Student: The target is a TlpA family protein disulfide reductase from a Gemmatimonadota bacterium: MNSLGQLQGKVVLLDFWATWCNPCVAKMPYVAEMYERYRDQGFIVIGLHAAYMADNLDDFVSQHDYAFPIALDTGETYRRYGLDSGGPIPHYILIDRDNRIALVNDLPTEDQIKALLQAGN

The starting minibinder has 72 residues: RLRRFRGRKVAEIEVEANDDGFRLRITVYRNPETGLLELSMDDDSSDGLSDEAERIFARALREAIELALAAQ

Predicted complex (target, then binder):
Amino acid sequence: MNSLGQLQGKVVLLDFWATWCNPCVAKMPYVAEMYERYRDQGFIVIGLHAAYMADNLDDFVSQHDYAFPIALDTGETYRRYGLDSGGPIPHYILIDRDNRIALVNDLPTEDQIKALLQAGN
Amino acid sequence: RLRRFRGRKVAEIEVEANDDGFRLRITVYRNPETGLLELSMDDDSSDGLSDEAERIFARALREAIELALAAQ
């Protein structure tokens, strides 16, 4: 049986955040719920923690059971996706299956995520 | 003074956009004690990437994440 789903790109959510950003942390349960719900449909999430004041990140990750992956951003990833050097967080980037940016800054709604997952059909 | 994070390399993607003449390396490390990922990007591009270069960058990032998630 040939699965055409294996040839499709993924929908990617980049979640730019930090443990010291209370609004960021407040939204992480929603992001985790969206990841759990749609991960088997080609939805990928990565939480990119700012390099600044990252000392508590290991403890935060071990104390919270979020399903989506979290990484420390030691590169300049934020600059490629719309943040200036002083740009604020939280900041979200939603990338469609063709690797094009579909949403910048705002937390995506469930309908926006679903629309991108279905557009590949 | 450089601060070096010592983790196990679990993914590395190198790409080259011939038309724009830029190179990109994305490397992902994993802290074996906590499982925390560290994402490092090194590129020689300047400002104003073309639409094609931006798509190559986004694809490389997605592939690096997928490889890192598949590794232990």

Where do they meet?

Tutor: Binder strand 3 pairs with the target's backbone from Ile70 to Thr74. Binder helix 1 covers a hydrophobic target patch including Leu14, Ile46 and Tyr81, flanked by Lys10 and Arg80. Every structure and binding verdict here is computed, not measured.

Student: Binder Arg62 rests against target Lys10 and Val12. Is p.Arg62Gln a predicted gain, loss or wash?

Tutor: A loss. The variant has no reliable placement, but glutamine may lack arginine's useful reach or charge.

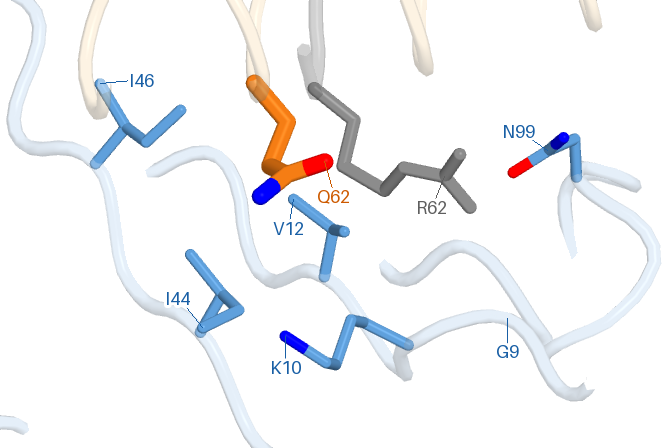
The p.Arg62Gln site, with the old side chain gray, the new one orange, and target residues including Lys10 and Val12 blue. The close-ups each come from a single predicted structure, whose polar contacts are dashed; a bond that most other predictions lack is treated as absent in the text.

Student: Binder Glu54 only grazes target Arg80. Would p.Glu54Asp give me a better predicted binder?

Tutor: Yes, and it becomes the best design so far. Asp54 forms a salt bridge with target Arg80, perhaps because the shorter side chain positions its charge better. Binder Phe57 also gains contact with target Thr77, while binder Ser45 loses its hydrogen bond to Arg80.

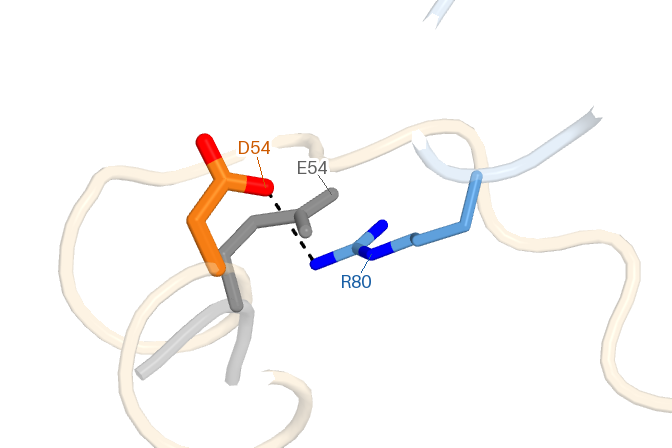
Substitution p.Glu54Asp beside target Arg80.

Student: Binder Leu37 and Leu39 pair with the target's backbone, and Glu66 forms a salt bridge with target Lys10. Together, do p.Leu37Ile, p.Leu39Phe and p.Glu66Tyr hurt or help predicted binding?

Tutor: They hurt badly, leaving no trustworthy pose. Reshaped strand packing or the lost charge could be responsible, but this round cannot separate them.

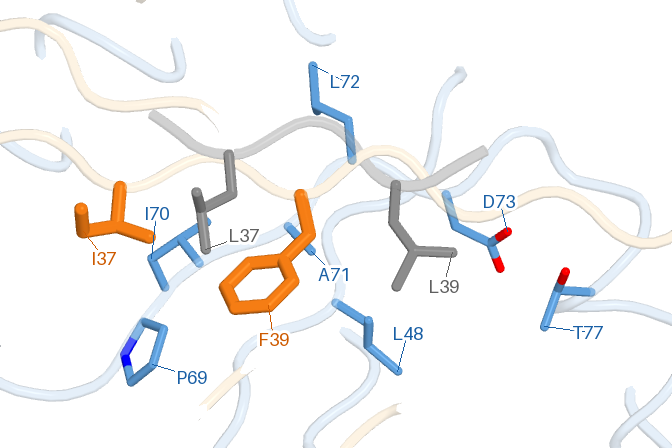
Substitutions p.Leu37Ile and p.Leu39Phe near target Ile70, Ala71 and Leu72.

Student: Binder Ser40 brushes target Thr74 and Gly75, Arg62 meets target Lys10 and Val12, and Ile65 meets target Ile46. Does combining p.Ser40Ile, p.Arg62Leu and p.Ile65Leu weaken modelled binding?

Tutor: Yes, greatly, and the arrangement becomes uncertain. Losing Arg62 again may contribute, though no substitution is isolated.

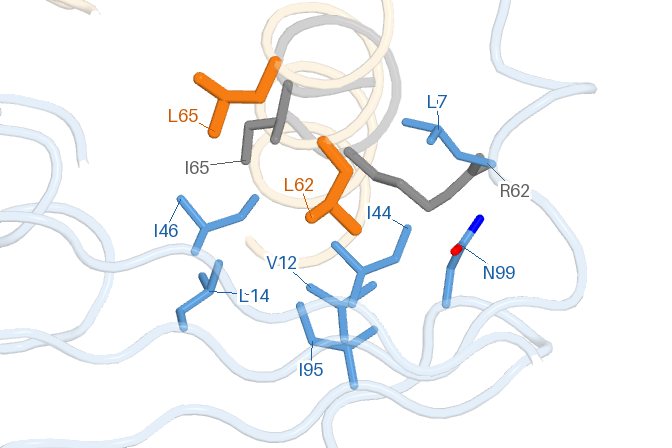
Substitutions p.Arg62Leu and p.Ile65Leu near target Val12, Ile44 and Ile46.

Student: Binder Leu36 touches target Leu57, Leu37 touches target Ala71, and Phe57 lies against target Thr77, Arg80 and Tyr81. Are p.Leu36Trp, p.Leu37Glu and p.Phe57Tyr jointly a computed gain, loss or wash?

Tutor: A large loss, with no dependable pose. Added bulk, charge or a hydroxyl could each disturb these largely nonpolar contacts.

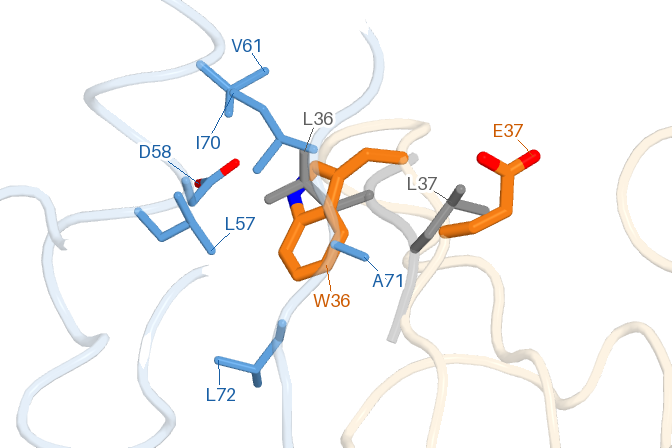
Substitutions p.Leu36Trp and p.Leu37Glu, overlaid on the earlier pose, near target Leu57 and Ala71.

Student: Besides touching Ala71, binder Leu37 makes backbone hydrogen bonds with target Ile70 and Leu72. Should I expect a better binder from p.Leu37Ala alone?

Tutor: No, a far worse one is predicted, and its contacts are unclear. Alanine has the same backbone groups, so leucine's side chain probably helps hold the pairing in place.

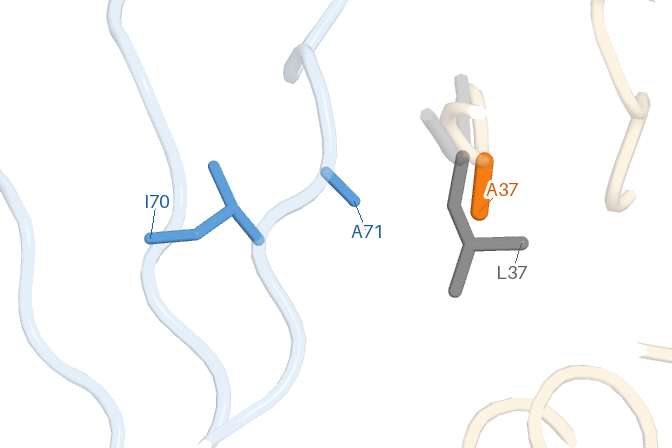
Substitution p.Leu37Ala beside target Ile70 and Ala71.

Student: Binder Phe5 sits in a loop without lasting target contact. Does p.Phe5Leu hurt or help predicted binding?

Tutor: Neither, so Phe5 stays. Leucine finds no consistent partner either, which may explain the tie despite contact shifts elsewhere.

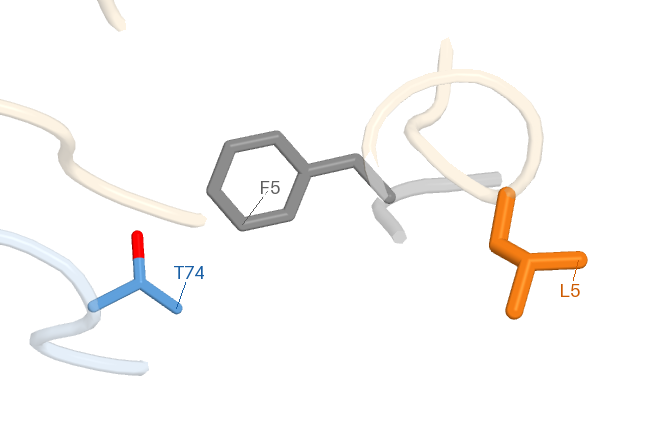
Substitution p.Phe5Leu with target Thr74.

Student: Binder Leu36 leans on target Leu57. Does p.Leu36Ile weaken computed binding?

Tutor: No, it strengthens it in the prediction, and Ile36 joins Asp54 in the best design so far. It contacts Leu57, Asp58 and Val61 on a target helix. Branching closer to the backbone may fit that surface better, and generally suits strands.

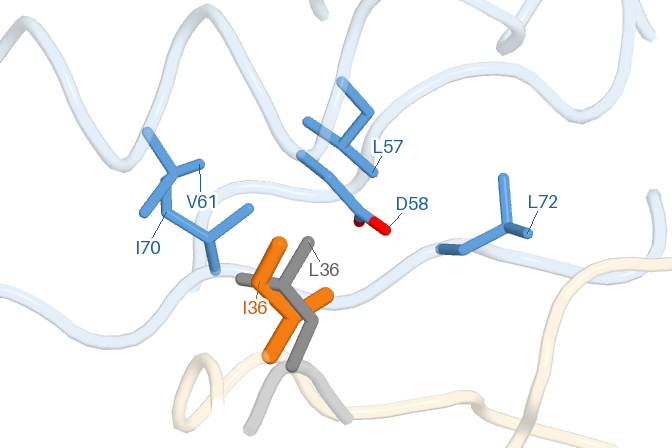
Substitution p.Leu36Ile near target Leu57, Asp58 and Val61.

Student: On the binder helix, Leu61 contacts target Leu14. Quick check on p.Leu61Gln: predicted gain, loss or wash?

Tutor: A large loss, with no convincing placement. A polar amide probably pays to shed water in this hydrophobic patch without getting hydrogen bonds in return.

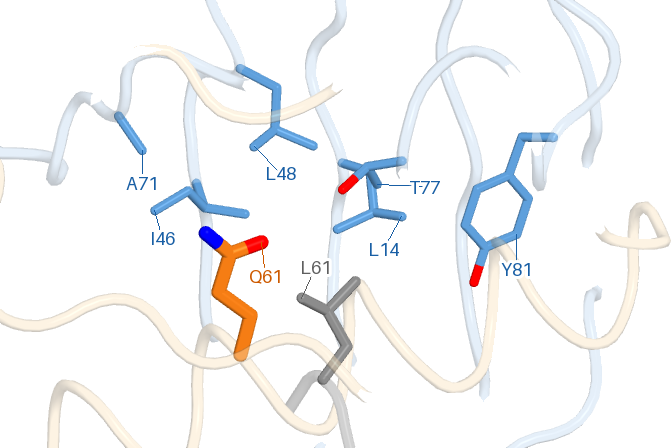
Substitution p.Leu61Gln, overlaid on the earlier pose, near target Leu14, Ile46 and Tyr81.

Student: Binder Leu37 still lies along target Ile70, Ala71 and Leu72. Would p.Leu37Gln give me a better predicted binder?

Tutor: No, a far worse one, whose pose is uncertain. Glutamine is near leucine's size but polar, while alanine is nonpolar but small, suggesting this position needs both bulk and hydrophobicity.

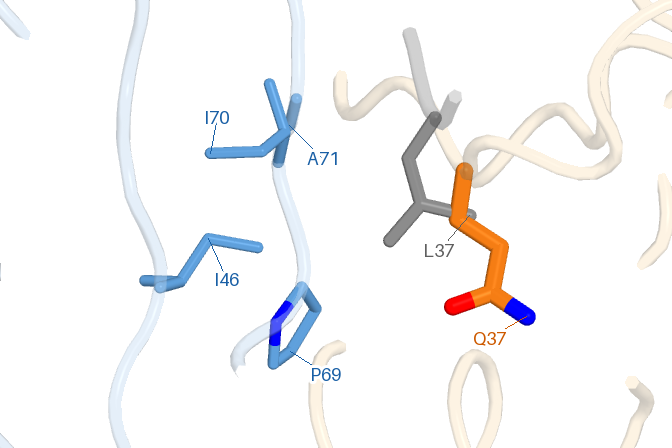
Substitution p.Leu37Gln, overlaid on the earlier pose, near target Ile70 and Ala71.

Student: Binder Ile36 sits against target Leu57, Asp58 and Val61. Say whether p.Ile36Tyr hurts or helps modelled binding.

Tutor: It hurts greatly, and no reliable complex emerges. The ring may be too large to fit beside the target helix, consistent with the earlier combination containing tryptophan here.

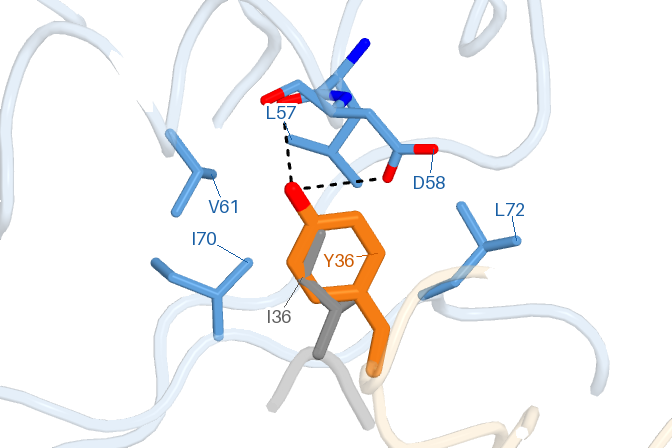
Substitution p.Ile36Tyr near target Leu57, Asp58 and Val61.

Student: Binder Leu39 hydrogen-bonds through its backbone to target Leu72 and Thr74. Does p.Leu39Val weaken predicted binding?

Tutor: Yes. Val39 keeps those bonds and adds one to target Gly75, but binder Leu37 loses its bond to target Ile70, and binder Arg4 loses contact with target Asp58 and Leu72. The shorter side chain may fill less space and shift the strand.

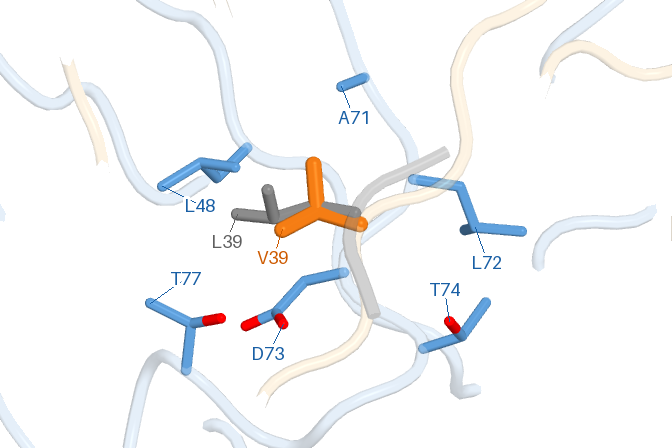
Substitution p.Leu39Val near target Leu48, Leu72 and Thr74.

Student: Binder Ala58 nestles against target Ile95 and Asn99. Is p.Ala58Ile a computed gain, loss or wash?

Tutor: A loss. Isoleucine keeps both partners and reaches target Ile101, but among other shifts, binder Arg55 stops resting against target Asn99 and Arg100. The extra bulk may nudge the helix out of position.

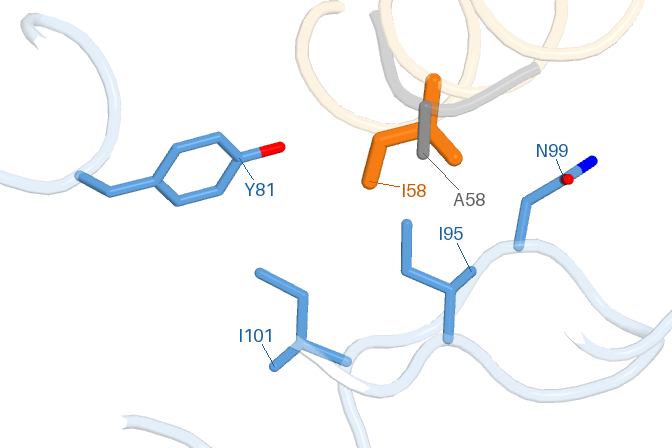
Substitution p.Ala58Ile near target Ile95, Asn99 and Ile101.

Student: Binder Arg55 hydrogen-bonds to the backbone of target Asp98 and touches Asn99 and the similarly charged Arg100. Should I expect a better binder from p.Arg55Met?

Tutor: No, an equivalent one is predicted, so Arg55 stays. Methionine keeps the packing but loses the hydrogen bond, and target Arg80 switches its salt bridge from binder Asp54 to Asp43. Relief from repulsion may offset the lost bond.

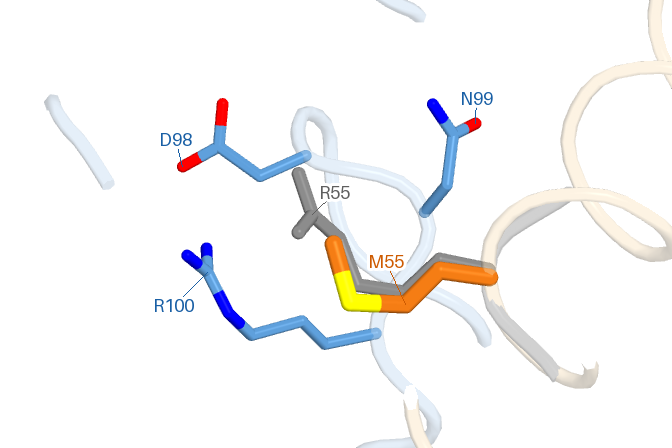
Substitution p.Arg55Met near target Asp98, Asn99 and Arg100.

Student: Binder Ser40 just skims target Thr74. Does p.Ser40Tyr hurt or help predicted binding?

Tutor: It hurts. Tyrosine makes fuller contact with Thr74, while binder Arg4 loses its salt bridge to target Asp58. The local contacts don't explain the decline.

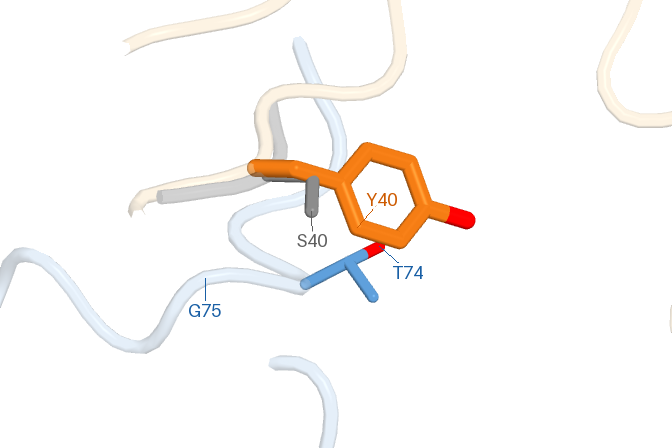
Substitution p.Ser40Tyr beside target Thr74 and Gly75.

Student: Binder Ser40 and Gly48 lightly touch target Thr74 and Arg80 respectively, and binder Met41 lies against target Glu76 and Thr77. Do p.Ser40Asp, p.Met41Leu and p.Gly48Ala together weaken modelled binding?

Tutor: No, they are predicted to strengthen it, and all are kept. Leu41 contacts target Gly75, while Asp40 and Ala48 remain peripheral. Binder Asp43 gains a salt bridge with target Arg80, and Leu39 loses a hydrogen bond to target Thr74 but stays paired. Alanine might stiffen its loop, though no substitution can be credited alone.

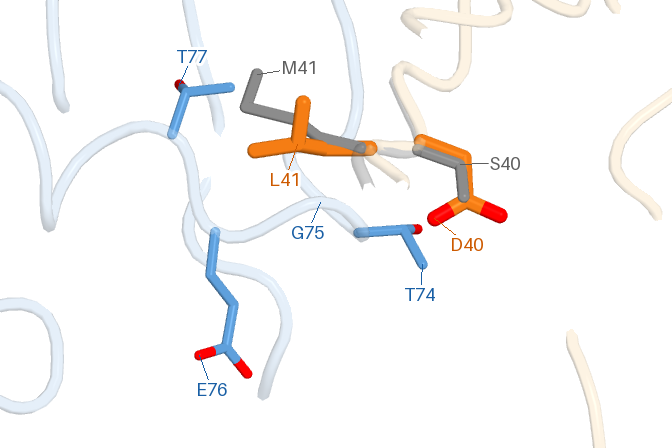
Substitutions p.Ser40Asp and p.Met41Leu near target Thr74, Gly75, Glu76 and Thr77.

Student: Which design is best overall?

Tutor: The one carrying p.Leu36Ile, p.Ser40Asp, p.Met41Leu, p.Gly48Ala and p.Glu54Asp. It has a confidently modelled interface and far better predicted binding than the start: RLRRFRGRKVAEIEVEANDDGFRLRITVYRNPETGILELDLDDDSSDALSDEADRIFARALREAIELALAAQ

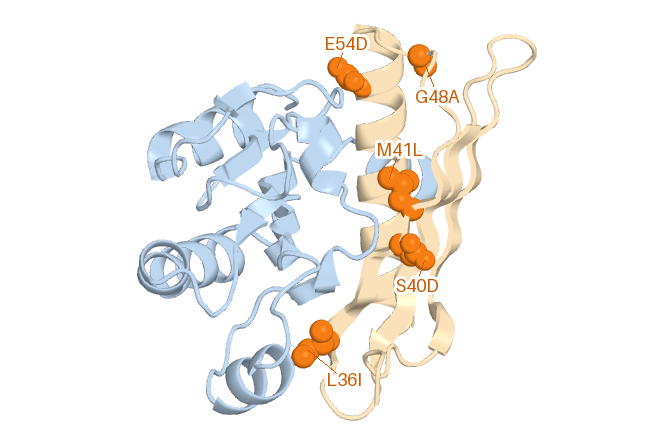
The final complex, with the target pale blue, the binder pale orange and the substituted side chains as orange spheres.

Student: So what does this target want from a binder?

Tutor: The predictions favor a strand paired along target Ile70 to Gly75, with closely fitting aliphatic side chains: isoleucine at binder position 36 and leucine at 37 and 39. They disfavor tyrosine at 36 or 40, small or polar residues at 37, and valine at 39.

On the binder helix, they favor small Ala58 over isoleucine, and both nonpolar Leu61 and long, charged Arg62 over glutamine. Binder Phe57 and Ile65 add hydrophobic contact and Glu66 pairs with target Lys10, though none is tested alone. Position 55 tolerates methionine.

Near target Arg80, they favor acidic partners, particularly aspartate at binder position 54. Throughout, fit appears to matter more than added bulk: a larger side chain can touch more of the target and still lower predicted binding.